Student: The target is the preprotein translocase subunit SecD from Burkholderiales: MHAEDILPDTHDHVERHGVRIRKGTVGAFLANSRLWLDPACPVGQRRAAESALLRDAPALRALGLFDVLTPRDPGLRRLLDLG

The starting binder is a nanobody: EVQLVESGGGLVQPGGSLRLSCAASGRTSLITLMAWFRQAPGQEREFVAGIDLLFGETLYADSVRGRFTNSRDNSKNTLYLQMNSLRAEDTAVYYCAASYVYDPDRIRTRSHYAYWGQGTLVTVSS

Backbone model:
């Protein structure tokens, strides 16, 4: 089966609790979080990163990520409503 | 900021090949998506090929699939476009583009890319 795991674009995600979860969702979260937190990030790119983080948040919650982990940064916790 | 410099354009006969390079410098560690676009005279820039740098997946416009190959040299921060079986309709200025924001549903979308090179001209003529 390993050699047969080449996925078409439409098979790169699963659904849980009515939420679409893309392969690599945690990796995407990390990449966009790094960008959002970077003080040298251009304003337009930071706003786009923020939108991506908020768009992906339901998938991260469906994975249960925040049941076991929390972002260290207080601004990121506030953005994601994690206290 | 990231800067992108394309090279490798030139004059080639139909059926020939060219390899384009896009050298990235500056804050390259934040790049998550890269792509090639092209613009023929009087036309809008159109997507040619893209690469997802987090997961290594590549996409191609239907008009170039099977003829063009996108690849990356990780050690040199360089994106390549190998263009084979060139046709007159491939004549265009080719642009390299990059995005920090990771959104794989927008790899083909011109407005998603914030950083652009100056372009390199490819002319396919007999």
């Amino acid at each position: 089966m390993h050699a047969e795991d080449i996925l078409p674009d439409t098979h790169d995600h699963v659904e849980r609790h009515g939420v679409r979860i893309r392969k690599g969702t945690v990796g995407a979260f990390l990449a966009n979080s790094r960008l959002w937190l970077d003080p040298a990030c251009p304003v337009g790119q930071r706003r786009a990163a923020e939108s991506a983080l908020l768009r992906d948040a339901p998938a991260l919650r469906a994975l249960g990520l925040f049941d076991v982990l929390t972002p260290r940064d207080p601004g990121l916790r506030r953005l994601l409503d994690l206290g | 900021e990231v800067q992108l410099v394309e090279s490798g354009g030139g004059l080639v006969q139909p059926g020939g090949s060219l390899r384009l390079s896009c050298a990235a410098s500056g804050r390259t560690s934040l790049i998550t998506l890269m792509a090639w676009f092209r613009q023929a005279p009087g036309q809008e820039r159109e997507f040619v090929a893209g690469i997802d740098l987090l997961f290594g997946e590549t996409l191609y416009a239907d008009s170039v699939r099977g003829r063009f190959t996108n690849s990356r040299d990780n050690s040199k921060n360089t994106l390549y476009l190998q263009m084979n079986s060139l046709r007159a309709e491939d004549t265009a200025v080719y642009y390299c583009a990059a995005s920090y924001v990771y959104d794989p549903d927008r790899i083909r979308t011109r407005s998603h890319y914030a950083y652009w090179g100056q372009g390199t001209l490819v002319t396919v003529s007999s």

Where do they meet?

Tutor: At a mostly helical patch, where the target's Leu35 and several alanines form a nonpolar surface amid polar Asn32 and Gln45 and charged Lys23, Arg34, Asp38 and Arg55. Numbering the nanobody sequentially, its CDR3 loop lays Tyr100, Val101 and Tyr102 across the helices, while its Arg27 and Asp103 pair with target Asp38 and Arg55. All structures and outcomes here are computed predictions, unverified by measurement.

Student: Does Val101Trp + Ala114Ser make a better or a worse binder?

Tutor: A better one, by prediction, and it becomes the current lead. In CDR3, Val101 rests against target Leu35, Gln45, Ala48 and Ala49. The larger tryptophan leaves Leu35, reaches Ala52 and makes a backbone hydrogen bond to Gln45. Ser114 adds a hydroxyl and hydrogen-bonds to Gln45, which alanine only grazes. The binder also shifts, bringing its Glu1 and Tyr100 onto target Pro42 and its Leu30 onto Leu35, so neither substitution can claim the gain alone.

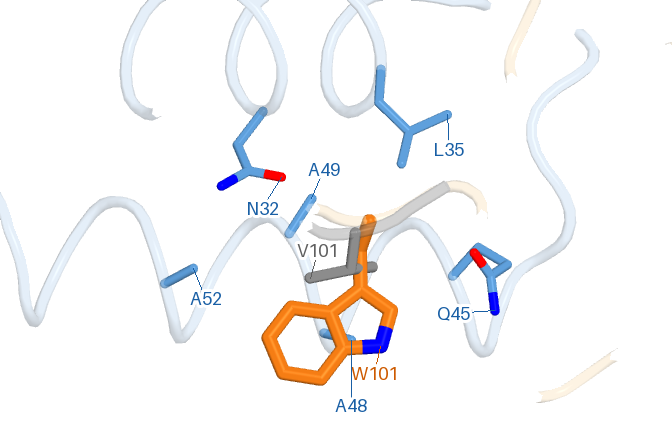
Val101Trp near target Leu35, Gln45, Ala48, Ala49 and Ala52, with the old side chain gray, the new one orange and target residues blue. Here and below, any dashes link polar atoms that lie close in one sampled model; the text counts only contacts that most of the models share.

Student: Does Tyr100Asp + Trp101Leu improve recognition of the target?

Tutor: No, predicted recognition worsens sharply. In the lead, these aromatic residues cover target Leu35, Pro42, Gln45 and the nearby alanines. The candidate cannot be placed reliably, so its contacts are unknown, but a charge beside leucine and less nonpolar surface are plausible costs.

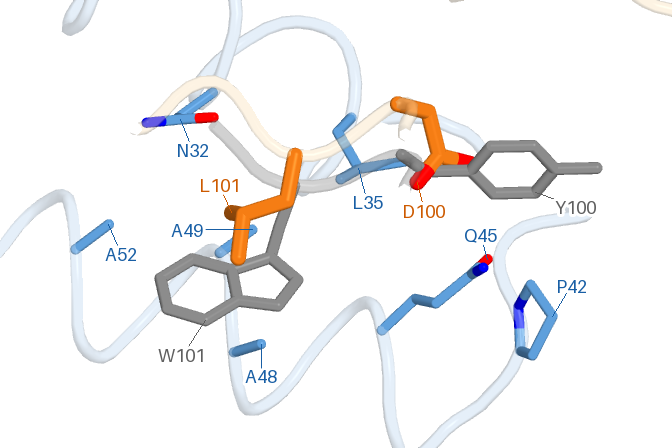
Tyr100Asp + Trp101Leu with target Leu35, Pro42, Gln45 and Ala48.

Student: Does Leu54Ile + Phe55Ile enhance affinity over the current lead?

Tutor: Yes, predicted affinity is enhanced, and both substitutions carry forward. In CDR2, Leu54 only brushes target Gly27 and Ala31, whereas Ile54 settles against Gly27. Position 55 moves from target Gly24 to Lys23. Compact, branched side chains may suit this glycine-rich stretch. The binder repositions too: its Tyr115 gains a hydrogen bond to target Gln45, while the Pro42 contacts and its Leu30 contact with Leu35 disappear.

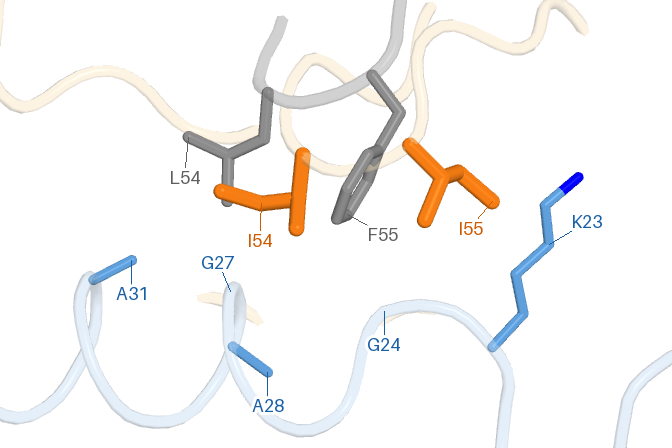
Leu54Ile + Phe55Ile with target Lys23, Gly24 and Gly27.

Student: What is the expected effect of Ile55Glu + Tyr102His?

Tutor: It is expected to diminish binding greatly, and no dependable pose emerges. Binder Tyr102 lies on target Ala28 and has a backbone hydrogen bond to Asn32; the smaller, more polar histidine may cover that spot poorly. Glutamate could in principle pair with target Lys23, but it gives up isoleucine's nonpolar packing.

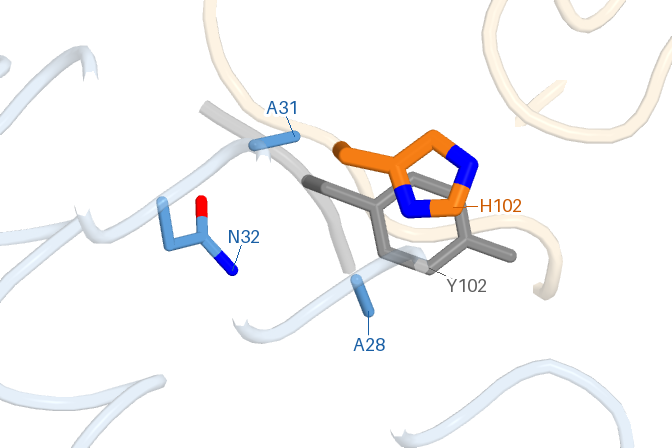
Tyr102His with target Ala28, Ala31 and Asn32.

Student: Is Ile54Met + Tyr102Gly predicted to improve on the current lead?

Tutor: No, it is a large step backward, with the binder's placement uncertain. Glycine removes the ring over target Ala28 and can loosen CDR3, while methionine puts a more flexible chain where isoleucine meets target Gly27. Either could be responsible.

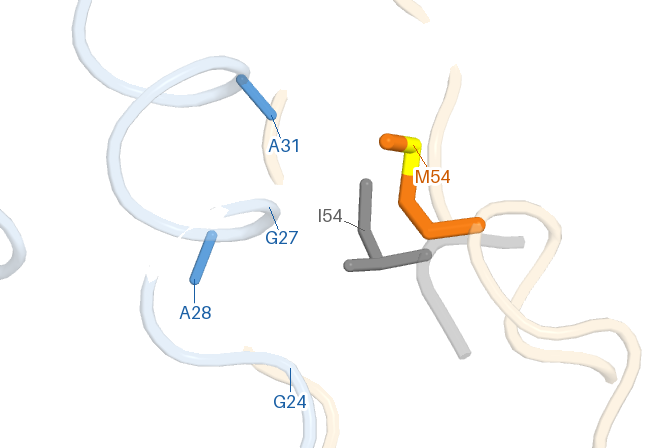
Ile54Met, laid onto the earlier design's pose, with target Gly24, Gly27, Ala28 and Ala31.

Student: Predict the consequence of Arg27Leu + Thr32Ile for target engagement.

Tutor: Probably much weaker engagement, with no clear docking arrangement. Both sit in CDR1. Leucine cannot keep Arg27's salt bridge to target Asp38, a likely cost, though enlarging Thr32, which just skims target Ala31, may also matter.

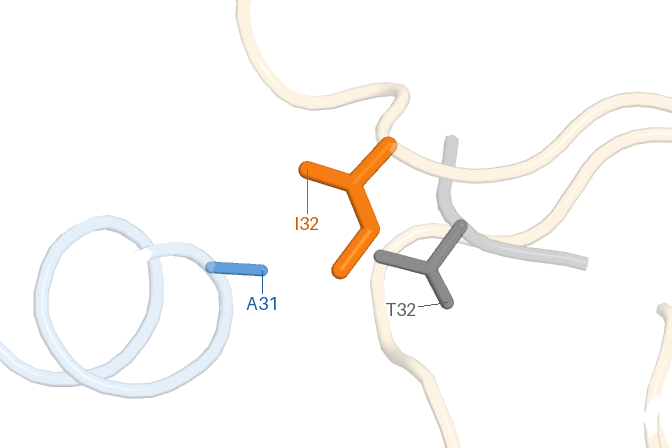
Thr32Ile beside target Ala31.

Student: Is the binder better or worse with Arg27Glu + Glu57Asn?

Tutor: Far worse in the prediction, which finds no convincing pose. The lead has salt bridges from Arg27 to target Asp38 and from CDR2's Glu57 to target Lys23. Reversing the first charge invites repulsion, and neutralizing the second removes an attraction.

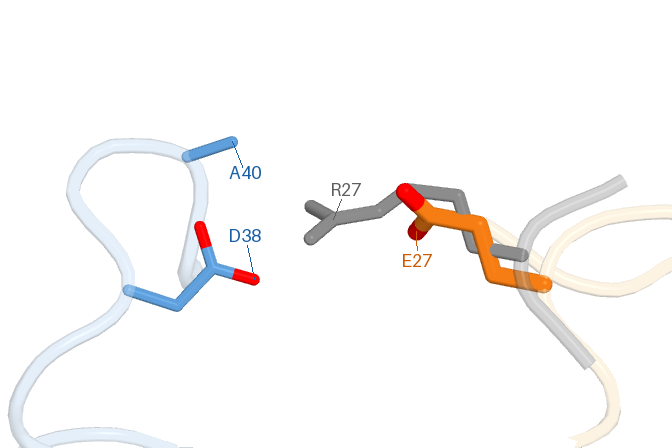
Arg27Glu with target Asp38 and Ala40.

Student: Does Arg27His + Tyr102Asn confer improved recognition?

Tutor: No, modelled recognition is much worse, and the new contacts are unresolved. Histidine is shorter than arginine and mostly neutral, so it is probably a poor partner for target Asp38. Asparagine offers little nonpolar surface to target Ala28.

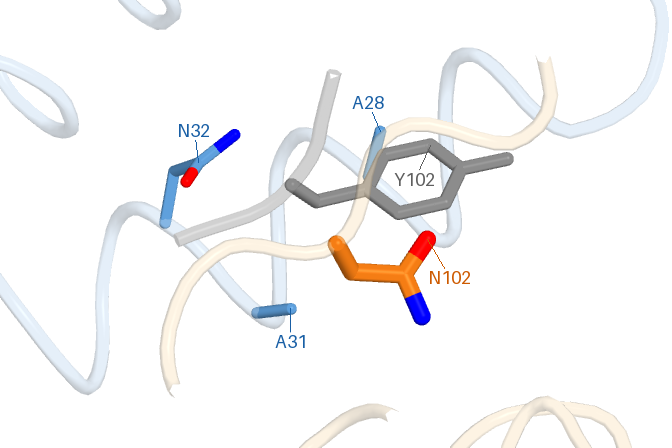
Tyr102Asn with target Ala28, Ala31 and Asn32.

Student: Does the Thr32Trp + Asp103Gln candidate show enhanced affinity?

Tutor: No, computed affinity is greatly diminished, without a trustworthy pose. Glutamine lacks the charge that pairs Asp103 with target Arg55, and tryptophan may be too bulky where threonine lightly meets target Ala31.

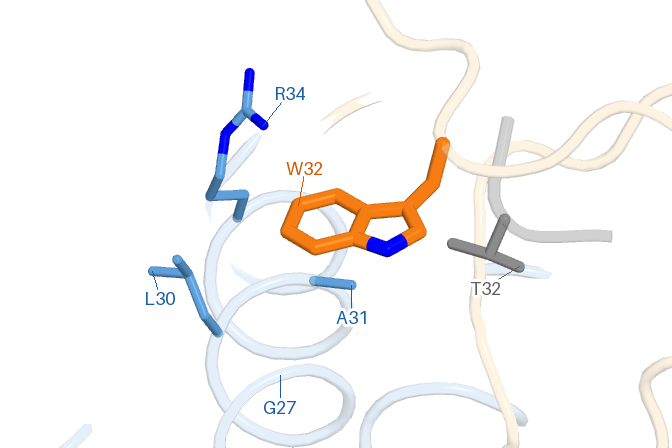
Thr32Trp with the target's Gly27, Leu30, Ala31 and Arg34.

Student: How should Tyr100His + Tyr102Phe affect binding?

Tutor: It is expected to diminish binding severely, and the complex is poorly defined. Histidine may not reproduce Tyr100's packing against target Leu35 and Gln45. Phenylalanine removes only a hydroxyl from the ring over target Ala28, but this pair cannot show whether that is harmless.

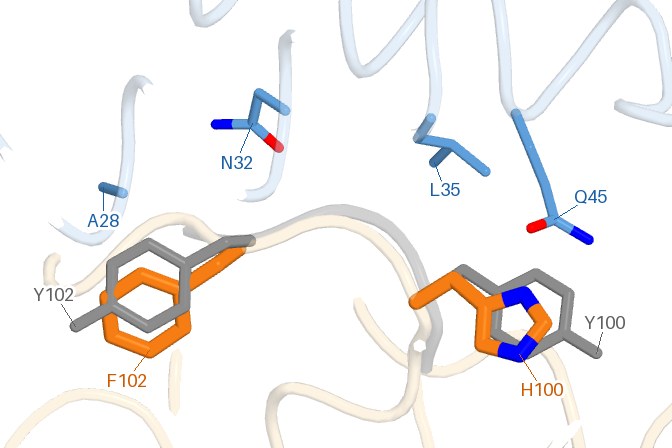
Tyr100His + Tyr102Phe with target Ala28, Asn32, Leu35 and Gln45.

Student: Would Ile55Arg + Tyr100Asn be an improvement on the current lead?

Tutor: No, a major step backward is predicted, with no settled pose. Arginine would bring positive charge toward target Lys23, and asparagine removes the ring that covers target Leu35. Both look like chemical mismatches.

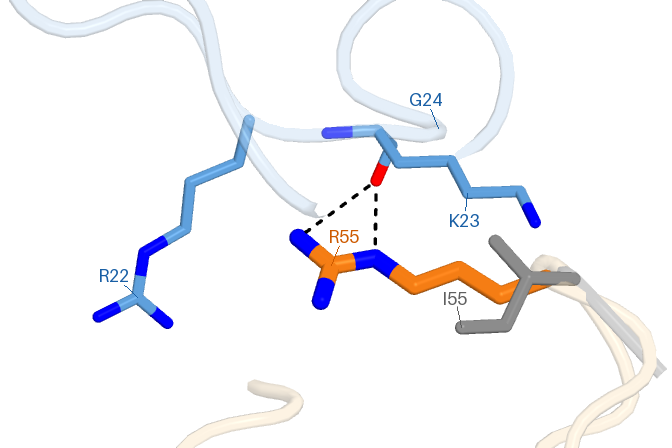
Ile55Arg with target Arg22, Lys23 and Gly24.

Student: What does Trp101Val + Arg110Glu mean for engagement?

Tutor: Probably stronger engagement, and this candidate becomes the current lead. By this stage Trp101 rests only on target Ala48 and Ala49. The restored valine touches Leu35, Gln45 and Ala48, although binder Tyr100 loses its Gln45 contact. Position 110, also in CDR3, has no lasting target contact before or after. Valine may fit this pose better, or added negative charge may suit the site's basic residues from a distance; the two cannot be separated.

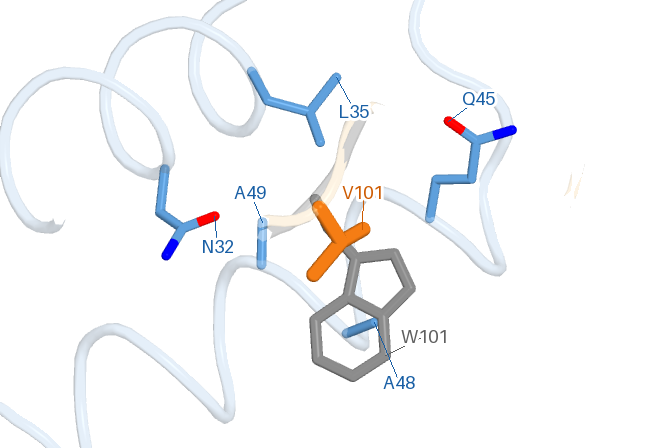
Trp101Val with target Leu35, Gln45, Ala48 and Ala49.

Student: Does Thr109Ser + Ser114Gly give a better or a worse binder?

Tutor: Neither; it is predicted to stay comparable, so the lead is unchanged. In CDR3, position 109 makes no steady contact either way, and glycine loses only serine's faint touch on target Gln45. Trimming these peripheral side chains seems to cost little.

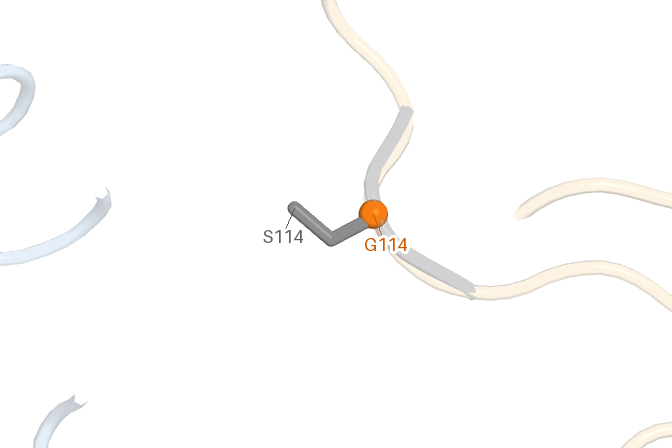
Ser114Gly, with the old binder laid onto the new pose and no target residue near enough to draw.

Student: Does Leu30Gln + Ser114Gln improve recognition?

Tutor: No, predicted recognition worsens greatly. In the lead, CDR1's Leu30 lies against target Arg34, whose side chain has a nonpolar stem. Gln30 loses that and merely grazes target Asp38. Gln114 gains packing on target Gln45, but the pair still fares badly, perhaps because the leucine contact matters more.

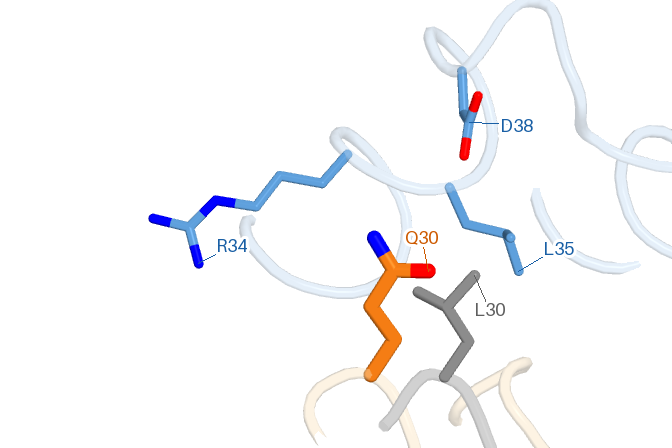
Leu30Gln with target Arg34, Leu35 and Asp38.

Student: Is affinity enhanced by Tyr102Ile + Asp103Ala?

Tutor: No, modelled affinity falls steeply. Ile102 keeps both the target Ala28 contact and the backbone hydrogen bond to Asn32, but Ala103 loses the salt bridge to target Arg55. Binder Asp105 picks up that arginine, Tyr100 regains target Gln45, and Val101 trades target Leu35 and Gln45 for Ala49. The replacement contacts apparently do not equal the originals.

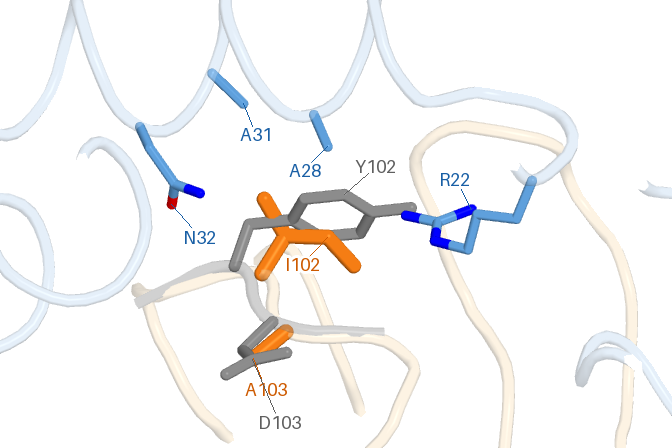
Tyr102Ile + Asp103Ala, with the old binder laid onto the new pose, near target Arg22, Ala28, Ala31 and Asn32.

Student: What effect is expected from Tyr102Phe + Asp103Tyr?

Tutor: Much weaker binding is expected, and no reliable pose is found. A ring remains available for target Ala28, but position 103 offers target Arg55 a bulky neutral group in place of a carboxylate. That is a plausible cause, though the missing hydroxyl at 102 may contribute.

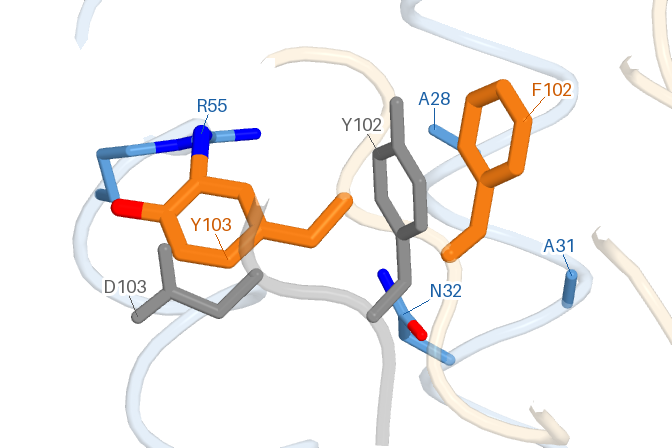
Tyr102Phe + Asp103Tyr with target Ala28, Asn32 and Arg55.

Student: Is Tyr102Arg + Ser114Thr predicted to be an improvement?

Tutor: No, a long step backward, leaving the binding geometry in doubt. Arginine puts a flexible, charged chain where the ring covers target Ala28. Threonine adds a methyl group near target Gln45, with an unknown share in the result.

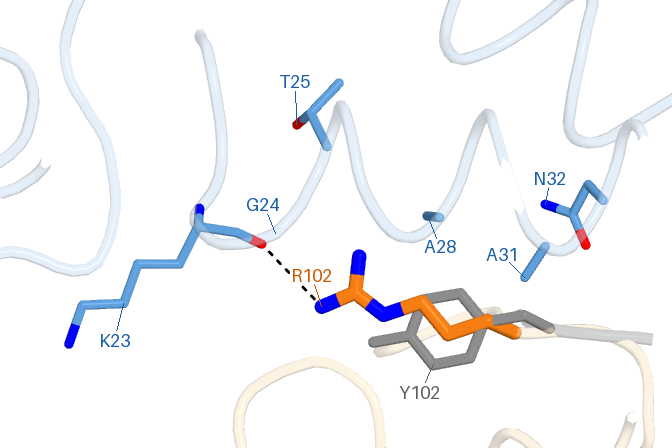
Tyr102Arg with target Lys23, Ala28, Ala31 and Asn32.

Student: What do you predict for engagement with Leu30Thr + Ser114Thr?

Tutor: Probably far weaker engagement. The shorter Thr30 loses leucine's hold on target Arg34, while Thr114, like serine, hardly reaches target Gln45. The contacts point toward position 30 without proving it.

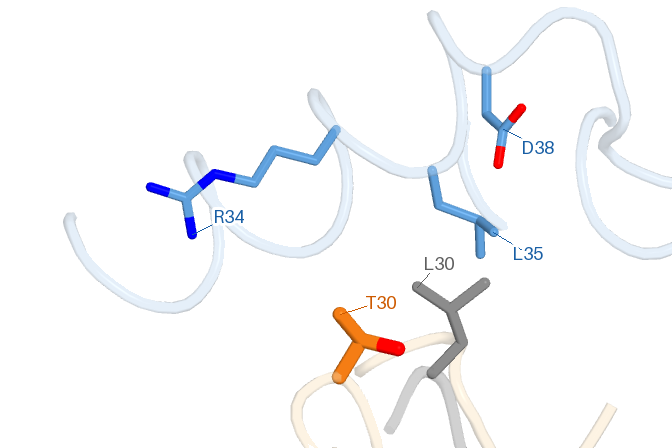
Leu30Thr with target Arg34, Leu35 and Asp38.

Student: Does Leu30Arg + Ile55Tyr turn this into a better or a worse binder?

Tutor: A far worse one, as modelled, despite new polar contacts. Arg30 forms a salt bridge with target Asp38 and hydrogen-bonds to the backbone of target Arg34, but sits near that residue's positive charge. Tyr55 leaves target Lys23 to lie on Gly24 and hydrogen-bond to the backbones of Gly24 and Gly27, while binder Ile54 loses its Gly27 packing. Repulsion and lost packing may outweigh the added bonds.

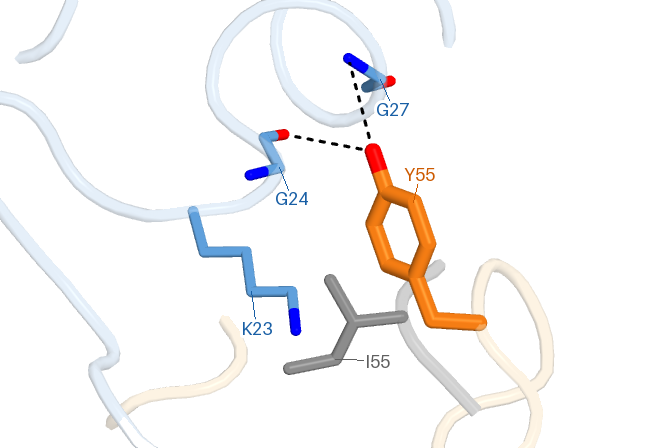
Ile55Tyr with target Lys23, Gly24 and Gly27.

Student: Which design is best overall?

Tutor: The lead carrying Leu54Ile + Phe55Ile + Arg110Glu + Ala114Ser, with position 101 back at valine. It is predicted to bind far better than the start, with a confidently modelled interface: EVQLVESGGGLVQPGGSLRLSCAASGRTSLITLMAWFRQAPGQEREFVAGIDLIIGETLYADSVRGRFTNSRDNSKNTLYLQMNSLRAEDTAVYYCAASYVYDPDRIRTESHYSYWGQGTLVTVSS

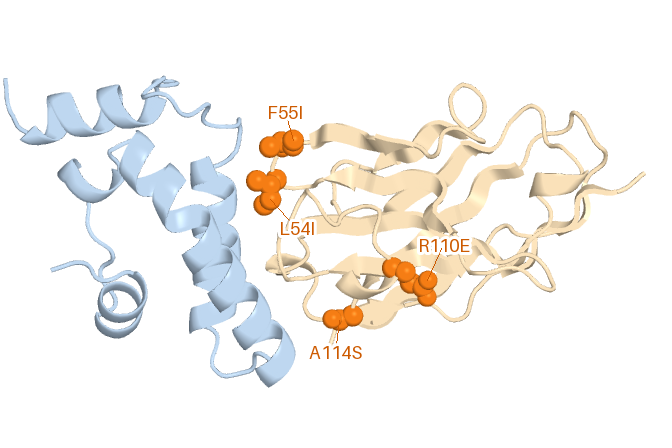
The whole final complex, with the target pale blue, the binder pale orange and side chains that differ from the start as orange spheres.

Student: What does this target want from a binder?

Tutor: The predictions favor a CDR3 that covers the nonpolar helical surface: Tyr100 on target Leu35, Val101 among Leu35, Gln45 and Ala48, and Tyr102 on Ala28 with its backbone bonded to Asn32. Binder Tyr115 adds a hydrogen bond to target Gln45. Around that core they favor complementary charges, binder Arg27 for target Asp38 and binder Asp103 for target Arg55, and branched nonpolar side chains, with binder Leu30, Ile54 and Ile55 on target Arg34, Gly27 and Lys23 respectively. Binder positions 109 and 114 tolerate trimming.

They disfavor replacing the tyrosines at 100 and 102, removing either salt bridge, or trading the packing at 30 and 55 for polar or charged groups, especially positive ones beside the target's arginine and lysine. Since the substitutions all come in pairs, each preference at a single position remains an inference.